Q: The target is a ComF family protein from Gemmatimonadota: MNVIRDLISGAWTGALDLVFAPICVACREPVSTTEPERIVCRVCWTRCRPLPAPRCDRCWGPVPAREDPRPKCRTCGEWPAAVRSIRSAFVMGTEPRALVHALKYGGWRAAAEPMSARMAAMTWPRDVDDEARLVVAVPTSRSRLRERGYNQAVLLADGFARRTGRASAPGLLVRTRASATQTALHPGERKANVARAFTAPAAGAGELRGEHVILVDDVWTTGATALACSQALLEAGARVVSVATFARVIPELER

The starting minibinder is: RRRLSPYTDRFLRERARRLASQGDSDADRFLQFLDRFRDDDDFDDLLFDFLYDLDQRRRRRRR

Modelled complex:
């Protein structure tokens, strides 16, 4: 670096930008130096698509544009009532997938900032806007935390909380031991494993008591993780849980 | 988790049908993935990884 500057006769900032121009995570093309977010180019951001209307007011999932209204949402009708609302910024596709992958595995911690900015722009039911003051990230295992150096859900939760004027409290929910897959169980011996996947430690119960919590993760696939985390928070004294994710896999859209 | 929600079960069945209808050998890989990981507490993350790898394989085949 310094040798190159000396050879070019000093601080030619334009020359350094040409040598080290950022590359868009999604399309792999150079990102313009005028872009405020140097990880994803403007074109690729426009290809990140919101969930299509019409949408379920509770879970934001697609609702068929049919003549007759349905009595219950096919996606969320069976969820506990205390899981109040789900919001996801984008439908999963090429560009959101590349961002999530880079954040999970590429070490691209800086991606969390523009990703959480898009999550912060999502709209919620009025009661959620009025009540939900506490943000909690979906925890990762200790081994993954050591391997990656961070929990990507915490980075997203912190950015989301800051941009929406909410408090982030990542320690209020933890991942317990590894799954029962490591301890080959006979049928009927699996009763305790589901109850131990996620825990809200007693030390944090006072912060949770009576709260409407927003749980943050990077992706909603089947929702099993978010629902298990929500159950742990409710058992520890949270009153209501809503969920925010950057992207969501939609089965109907992947046909 | 031993019994999948109706939504999750429908999600997984629809995905398997789409893979099979495309004449794709990856349908067997998906069923093997499900047999191994369906009850894993990390299932959602493992599913993301599987779907990401599937997408990368298909993009390479088209190029």
């Amino acid at each position: 670096m310094n040798v190159i500057r000396d050879l070019i006769s000093g601080a030619w900032t334009g020359a350094l930008d040409l040598v080290f121009a950022p590359i868009c995570v999604a399309c792999r093309e150079p990102v313009s130096t005028t872009e405020p977010e140097r990880i994803v180019c403007r074109v690729c951001w426009t290809r990140c698509r919101p969930l299509p209307a019409p949408r379920c007011d509770r879970c934001w999932g697609p609702v068929p544009a049919r003549e007759d209204p349905r009595p219950k949402c096919r996606t969320c009708g069976e969820w506990p009532a205390a899981v109040r609302s789900i919001r996801s910024a984008f439908v999963m596709g090429t560009e959101p997938r590349a961002l999530v992958h880079a954040l999970k595995y590429g070490g691209w911690r800086a991606a969390a900032e523009p990703m959480s900015a898009r999550m912060a722009a999502m709209t919620w039911p009025r009661d959620v806007d009025d009540e939900a003051r506490l943000v909690v990230a979906v925890p990762t295992s200790r081994s993954r935390l050591r391997e990656r150096g961070y929990n990507q859900a915490v980075l997203l939760a912190d950015g989301f909380a800051r941009r929406t004027g909410r408090a982030s409290a990542p320690g209020l929910l933890v991942r317990t031991r590894a799954s029962a897959t490591q301890t080959a169980l006979h049928p009927g011996e699996r009763k305790a494993n589901v109850a131990r996947a996620f825990t809200a430690p007693a030390a944090g119960a006072g912060e949770l008591r009576g709260e409407h919590v927003i749980l943050v993760d990077d992706v909603w696939t089947t929702g099993a993780t978010a629902l298990a985390c929500s159950q742990a928070l409710l058992e520890a004294g949270a009153r209501v849980v809503s969920v925010a994710t950057f992207a969501r896999v939609i089965p109907e859209l992947e046909r | 988790r031993r019994r999948l929600s109706p939504y999750t079960d429908r999600f997984l069945r629809e995905r398997a049908r789409r893979l099979a209808s495309q004449g794709d050998s990856d349908a067997d890989r998906f069923l093997q993935f499900l047999d191994r990981f369906r009850d894993d507490d990390d299932f959602d993350d493992l599913l993301f990884d599987f779907l990401y790898d599937l997408d990368q394989r298909r993009r390479r085949r088209r190029r």

A: Every structure and binding outcome here comes from computational prediction rather than measurement.

Q: Binder Glu14, in helix 1, only grazes target Pro251. Would Glu14Arg help or hurt the interaction?

A: Neither, really, in the prediction. The arginine finds no lasting partner, suggesting that this side chain contributes little. The starting design remains the parent.

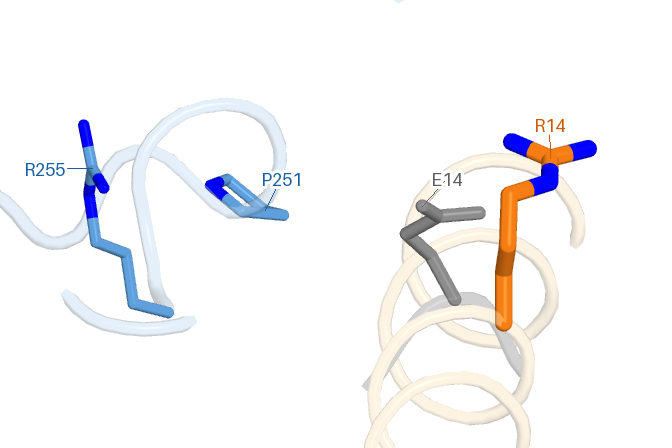
Glu14Arg near target Pro251 and Arg255, with the old side chain gray, the new one orange and target residues blue. The close-ups each come from a single predicted structure, whose polar contacts are dashed; the discussion ignores those that don't recur across predictions.

Q: Binder Arg10, in helix 1, brushes target Arg74, while Phe48, in helix 3, nestles among target Met92, Arg97, Val100, Lys104 and Val219. Does Arg10Trp with Phe48Lys tighten or loosen the modelled complex?

A: It loosens it greatly, leaving no reliable pose. A charge in a largely nonpolar pocket flanked by positive residues is plausibly costly, though either swap could be responsible.

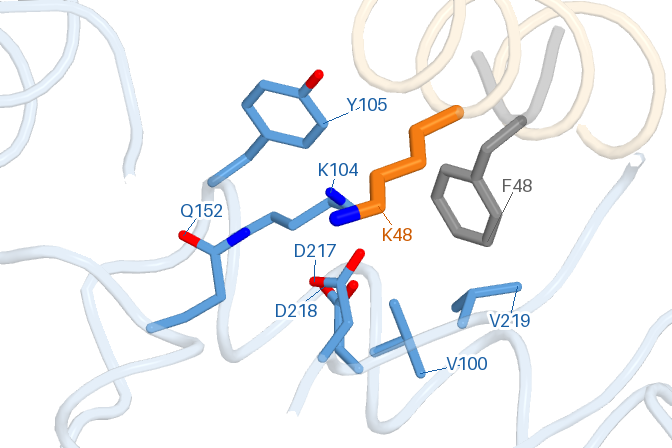
Phe48Lys laid onto the parent's pose, near target Val100, Lys104 and Val219.

Q: Binder Phe43, in helix 3, rests on target Thr222. Is the Phe43Val mutant expected to keep, gain or lose binding?

A: Likely to keep it. Valine only skims target Thr222 and Ala224, while binder Thr8 gains a hydrogen bond to the backbone of that threonine. The ring seems dispensable, but the parent stays.

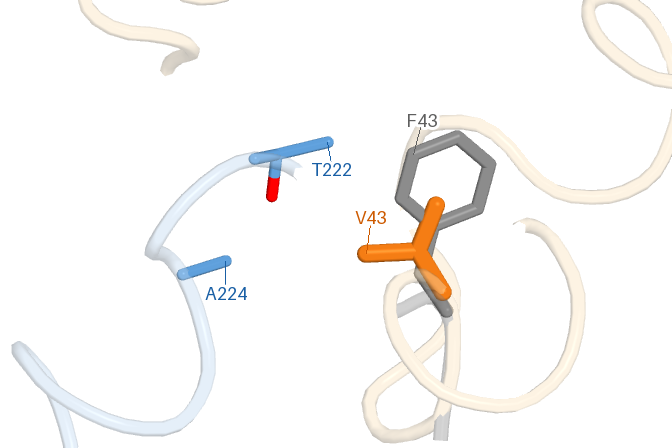
Phe43Val beside target Thr222 and Ala224.

Q: Binder Arg18, in helix 1, hydrogen-bonds to the backbone of target Glu254 and leans on Arg255. What would you anticipate from Arg18Trp plus Arg10Gln, at the position brushing target Arg74?

A: A steep decline in predicted binding, with no dependable pose. Tryptophan may be too bulky here, or the binder's Arg10 may matter more than its faint contact suggests.

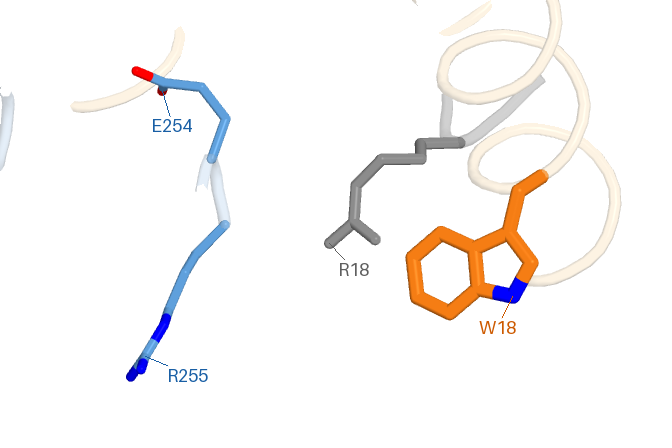
Arg18Trp beside target Glu254 and Arg255.

Q: Binder Arg2, in a loop, hardly reaches target Arg190. Is Arg2Phe with Arg18Thr, at the position bonded to target Glu254, enhancing, neutral or detrimental?

A: Neutral for predicted affinity. Neither new residue holds a contact. Binder Arg15 loses its salt bridge to target Glu254, and binder Asp44 gains a hydrogen bond to target Thr225. Arg18 thus appears replaceable, so its loss alone probably doesn't explain the previous mutant.

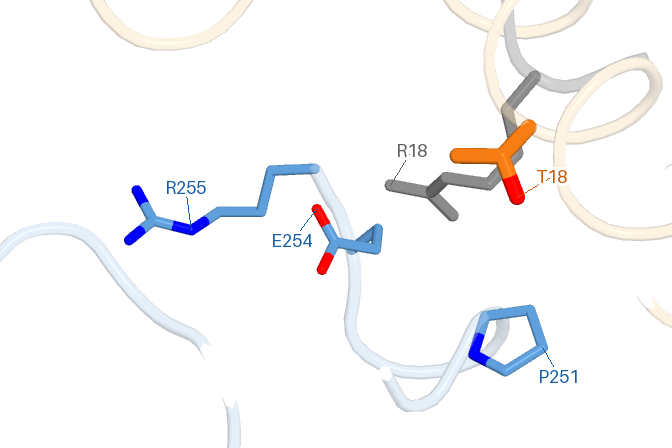
Arg18Thr near target Pro251, Glu254 and Arg255.

Q: Binder Asp42, in the loop before helix 3, forms salt bridges with target Arg144 and Arg175. Asp55, within that helix, pairs with target Arg97. Any binding penalty from Asp42Glu with Asp55Glu?

A: None; it's a predicted bonus, and this mutant becomes the parent. Glu42 keeps only the bridge to target Arg144, while binder Asp41 picks up target Arg175. Glu55 retains target Arg97 and adds packing and a hydrogen bond with Thr94. Longer reach with the same charge may explain the gain, but neither swap can be credited alone.

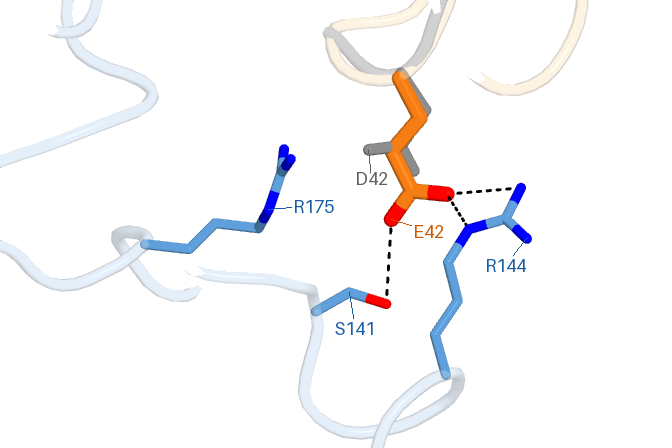
Asp42Glu near target Ser141, Arg144 and Arg175.

Q: Binder Asp45, in helix 3, forms a salt bridge with target Lys104. Would Asp45Tyr help or hurt?

A: Hurt, badly, according to the model, which cannot place the binder with confidence. Tyrosine removes the negative charge and probably crowds a positive patch of the target.

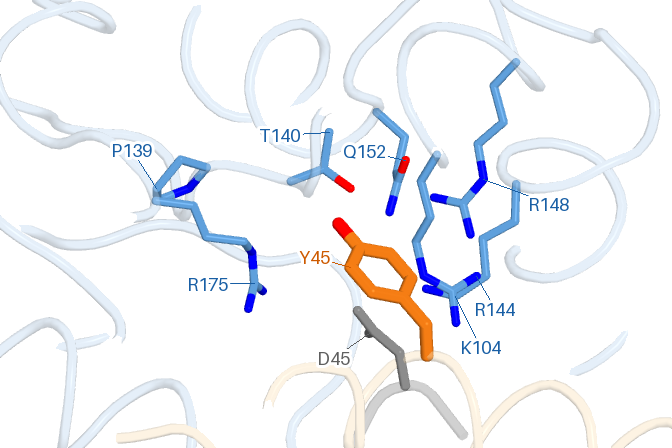
Asp45Tyr laid onto the parent's pose, near target Lys104, Arg144, Arg148 and Arg175.

Q: Binder Phe11, in helix 1, lies against target Thr222, Val249 and Pro251. Binder Asp49, in helix 3, touches and hydrogen-bonds to target Tyr105. Does Phe11Asn with Asp49Leu tighten or loosen the computed complex?

A: It loosens it severely, and no trustworthy pose emerges. Asparagine offers little nonpolar surface and leucine's side chain cannot hydrogen-bond, so either swap might undo useful contacts.

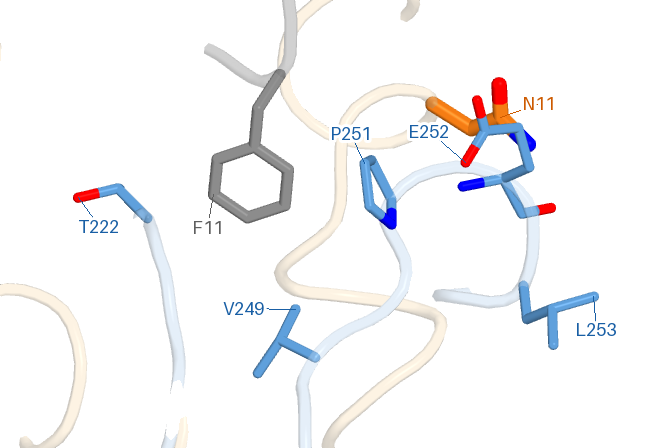
Phe11Asn laid onto the parent's pose, near target Thr222, Val249 and Pro251.

Q: Binder Arg18 now bonds to the backbone of target Glu252 and Glu254, and binder Phe48 fills its pocket, also touching target His101. Should Arg18Asn with Phe48Ser keep, gain or lose binding?

A: It is predicted to lose binding. Asn18 just grazes target Glu254, and Ser48 scarcely meets target Lys104, Val219 and Thr221, although binder Asp49 gains a salt bridge to that lysine. Since threonine is tolerated at 18, the emptied pocket is the likelier cause, though this pair doesn't isolate it.

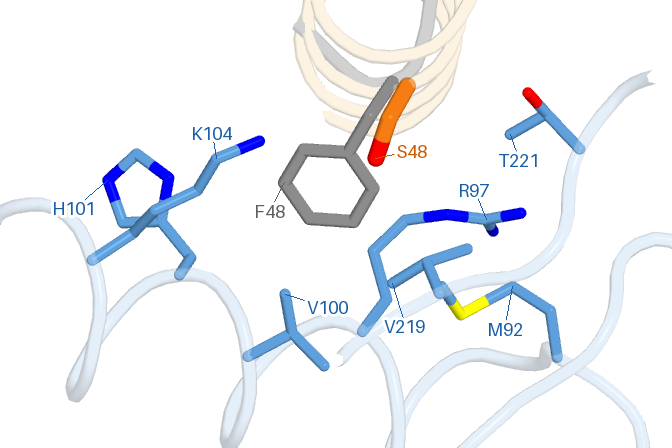
Phe48Ser among target Met92, Arg97, Val100, His101, Lys104 and Val219.

Q: Binder Arg3, in the opening loop, has no stable target contact. What would you anticipate from Arg3Glu?

A: Essentially no change in modelled binding. Glutamate finds no partner either, which probably explains why reversing the charge matters so little. Binder Pro6 settles against target Glu78, without evident benefit.

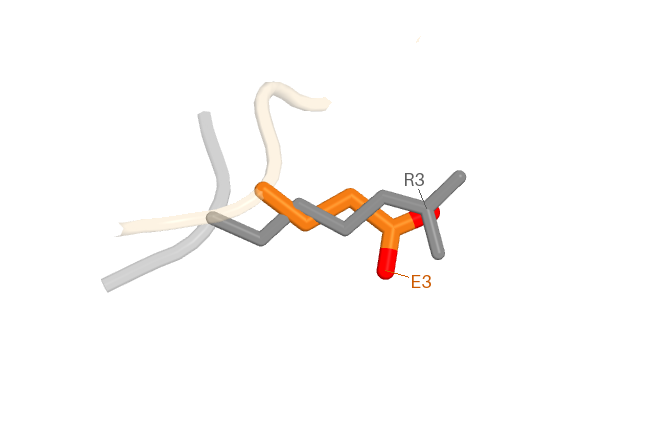
Arg3Glu, with no target residue close enough to draw.

Q: Binder Gln22, in helix 1, brushes target Arg255, and binder Glu42 pairs with target Arg144. How would you classify Gln22Met with Glu42Gln: enhancing, neutral or detrimental?

A: Detrimental to computed affinity. Met22 makes no lasting contact, and Gln42 holds target Arg144 by a hydrogen bond instead of a salt bridge. Helix 1 contacts also shift. Losing the charge is a reasonable suspect, but the methionine could contribute.

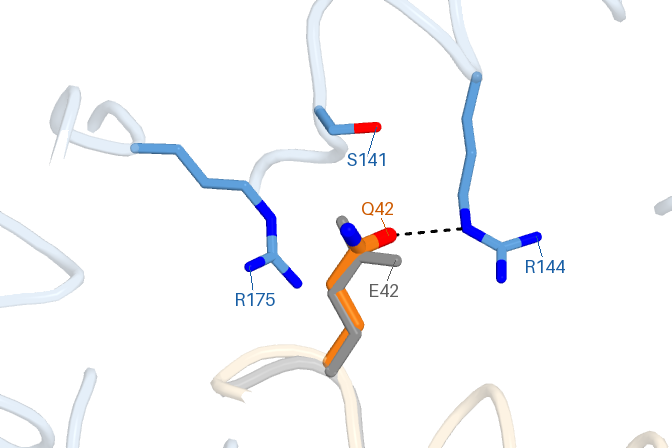
Glu42Gln near target Ser141, Arg144 and Arg175.

Q: Binder Asp44, in helix 3, hydrogen-bonds to side chains and backbone along target Thr221 to Thr225, while binder Asp45 pairs with target Lys104. Any penalty from Asp44Met with Asp45Glu?

A: Yes, a heavy predicted penalty, with no credible pose. Glutamate preserves the charge at 45, whereas methionine cannot reproduce the hydrogen-bond network at 44. That makes Asp44Met the more probable cause on chemical grounds.

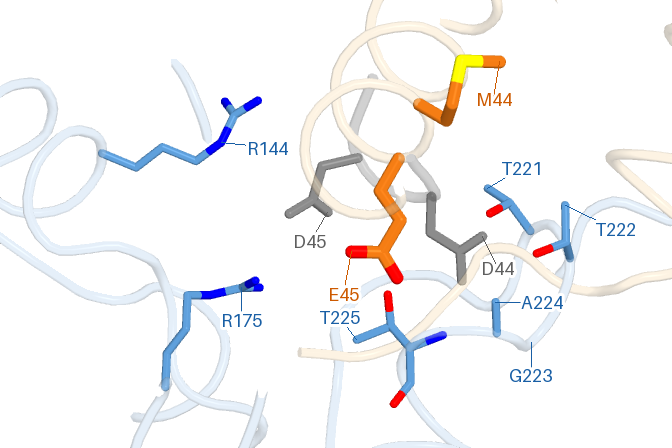
Asp44Met and Asp45Glu laid onto the parent's pose, near target Arg144, Arg175 and Thr221 to Thr225.

Q: Binder Tyr52, in helix 3, lies against target Arg97 and His101. Would Tyr52Ala help or hurt alongside Gln22Glu, at the position grazing target Arg255?

A: Hurt, by a wide predicted margin. Ala52 hardly reaches target Arg97, and Glu22 has no steady partner. Among other shifts, binder Phe48 and Asp49 lose their packing against target His101 and Tyr105, respectively. The tyrosine ring may help seat this stretch of helix, though its effect isn't separated from that of Gln22Glu.

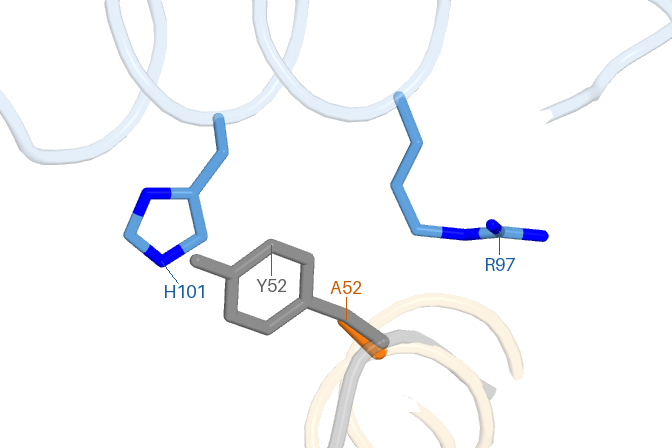
Tyr52Ala beside target Arg97 and His101.

Q: Binder Arg58, in helix 3, hydrogen-bonds to the backbone of target Arg255, and binder Asp44 grips target Thr221 to Thr225. Does Asp44Ser with Arg58Glu tighten or loosen the modelled complex?

A: It loosens it sharply, leaving the binder's placement uncertain. Serine is polar but, like methionine, lacks the carboxylate that seems to suit this cluster of hydrogen-bond donors. Reversing the charge at 58 may also cost something.

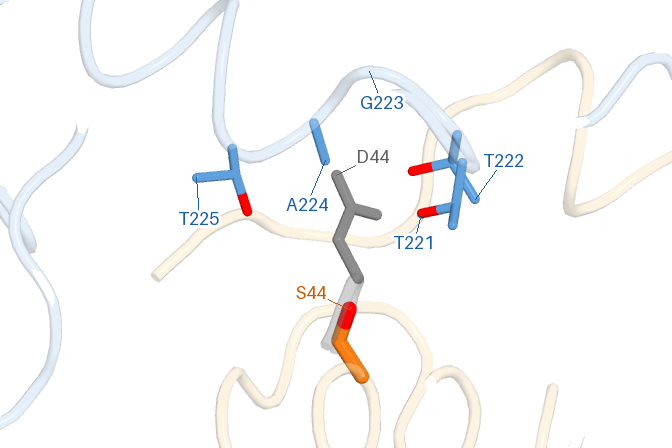
Asp44Ser laid onto the parent's pose, beside target Thr221 to Thr225.

Q: Binder Glu55 hydrogen-bonds to target Thr94 and forms a salt bridge with Arg97. Is the Glu55Ile mutant expected to keep, gain or lose binding?

A: It is expected to lose a great deal, and no convincing pose remains. Isoleucine's side chain can make neither interaction, so this site appears to need an acid.

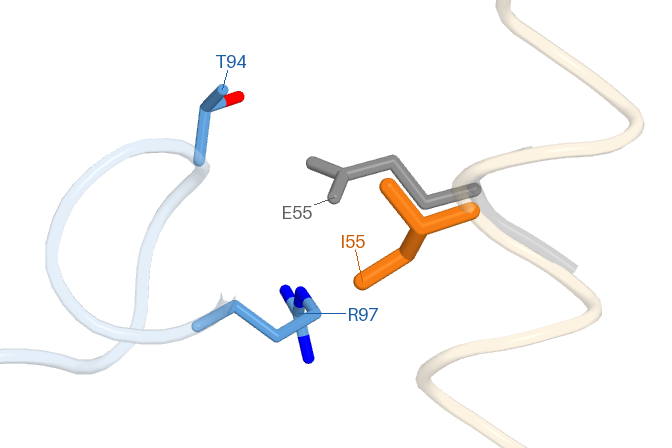
Glu55Ile laid onto the parent's pose, near target Thr94 and Arg97.

Q: Binder Arg15, in helix 1, leans on target Glu254 and hydrogen-bonds to the backbone of Arg255. What would you anticipate from Arg15Leu?

A: A large improvement in predicted binding, making this the new parent. Leucine gives up the hydrogen bond and tucks against target Pro251 and Glu254. Binder Pro6, Phe11 and Glu14 gain packing with target Glu78, Thr221 and Pro251, respectively. Binder Asp41 loses its bridge to target Arg175, and binder Asp44 its backbone hydrogen bond to target Thr221. A compact nonpolar side chain probably lets helix 1 sit more snugly.

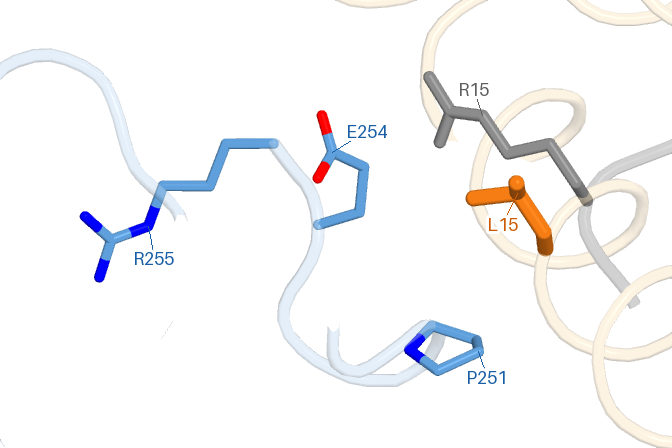
Arg15Leu near target Pro251, Glu254 and Arg255.

Q: Binder Ala27, in helix 2, has no regular target contact, while binder Asp45 now pairs with target Lys104 and Arg175. Is Ala27Gly with Asp45Glu enhancing, neutral or detrimental?

A: Neutral in the prediction, so the parent stays. Gly27 also lacks a partner, and Glu45 forms salt bridges with target Lys104, Arg144 and Arg148. Either acid seems to fit, which further implicates methionine in the earlier Asp44Met and Asp45Glu mutant.

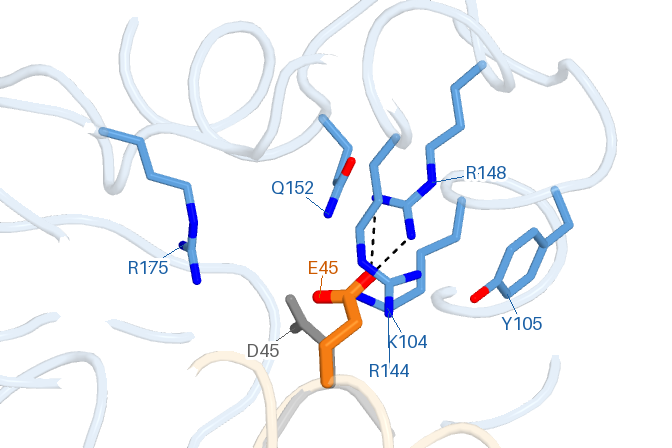
Asp45Glu among target Lys104, Arg144, Arg148 and Arg175.

Q: Which design comes out best?

A: The one carrying Arg15Leu, Asp42Glu and Asp55Glu, predicted to bind far better than the start: RRRLSPYTDRFLRELARRLASQGDSDADRFLQFLDRFRDDDEFDDLLFDFLYDLEQRRRRRRR

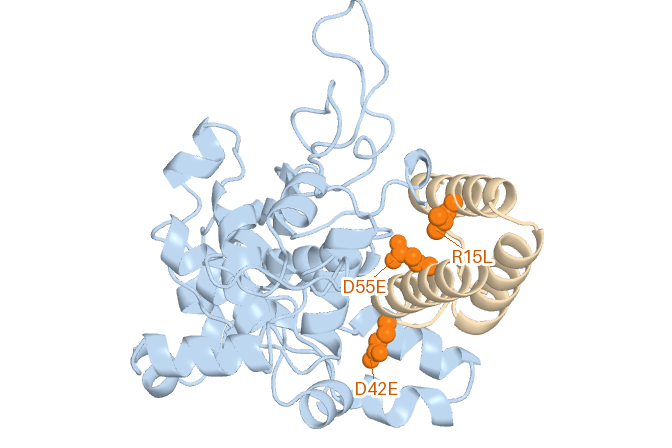
The whole final complex, with the target pale blue, the binder pale orange and the side chains changed from the start as orange spheres.

Q: What does this target want from a binder?

A: The predictions favor acids in and just before helix 3. Binder Asp44 bonds along target Thr221 to Thr225, and either acid at binder position 45 meets target Lys104. Glutamates at 42 and 55, favored as a pair, reach target Arg144 and Arg97.

They also favor substantial packing: binder Phe48 in the pocket around target Val100 and Val219, binder Tyr52 against target Arg97 and His101, and the binder's nonpolar Phe11 and Leu15 by target Pro251. The leucine has the clearest support, since the evidence for these rings comes from paired swaps.

Binder positions 2, 3, 14, 27 and 43 tolerate the swaps tried, and 18 accepts threonine. Arg10 deserves caution, as both mutants replacing it fare poorly, though its contacts offer no explanation. Above all, the predictions argue against replacing the acids at 44, 45 and 55 with uncharged residues, or trading the rings at 11, 48 and 52 for small or charged side chains.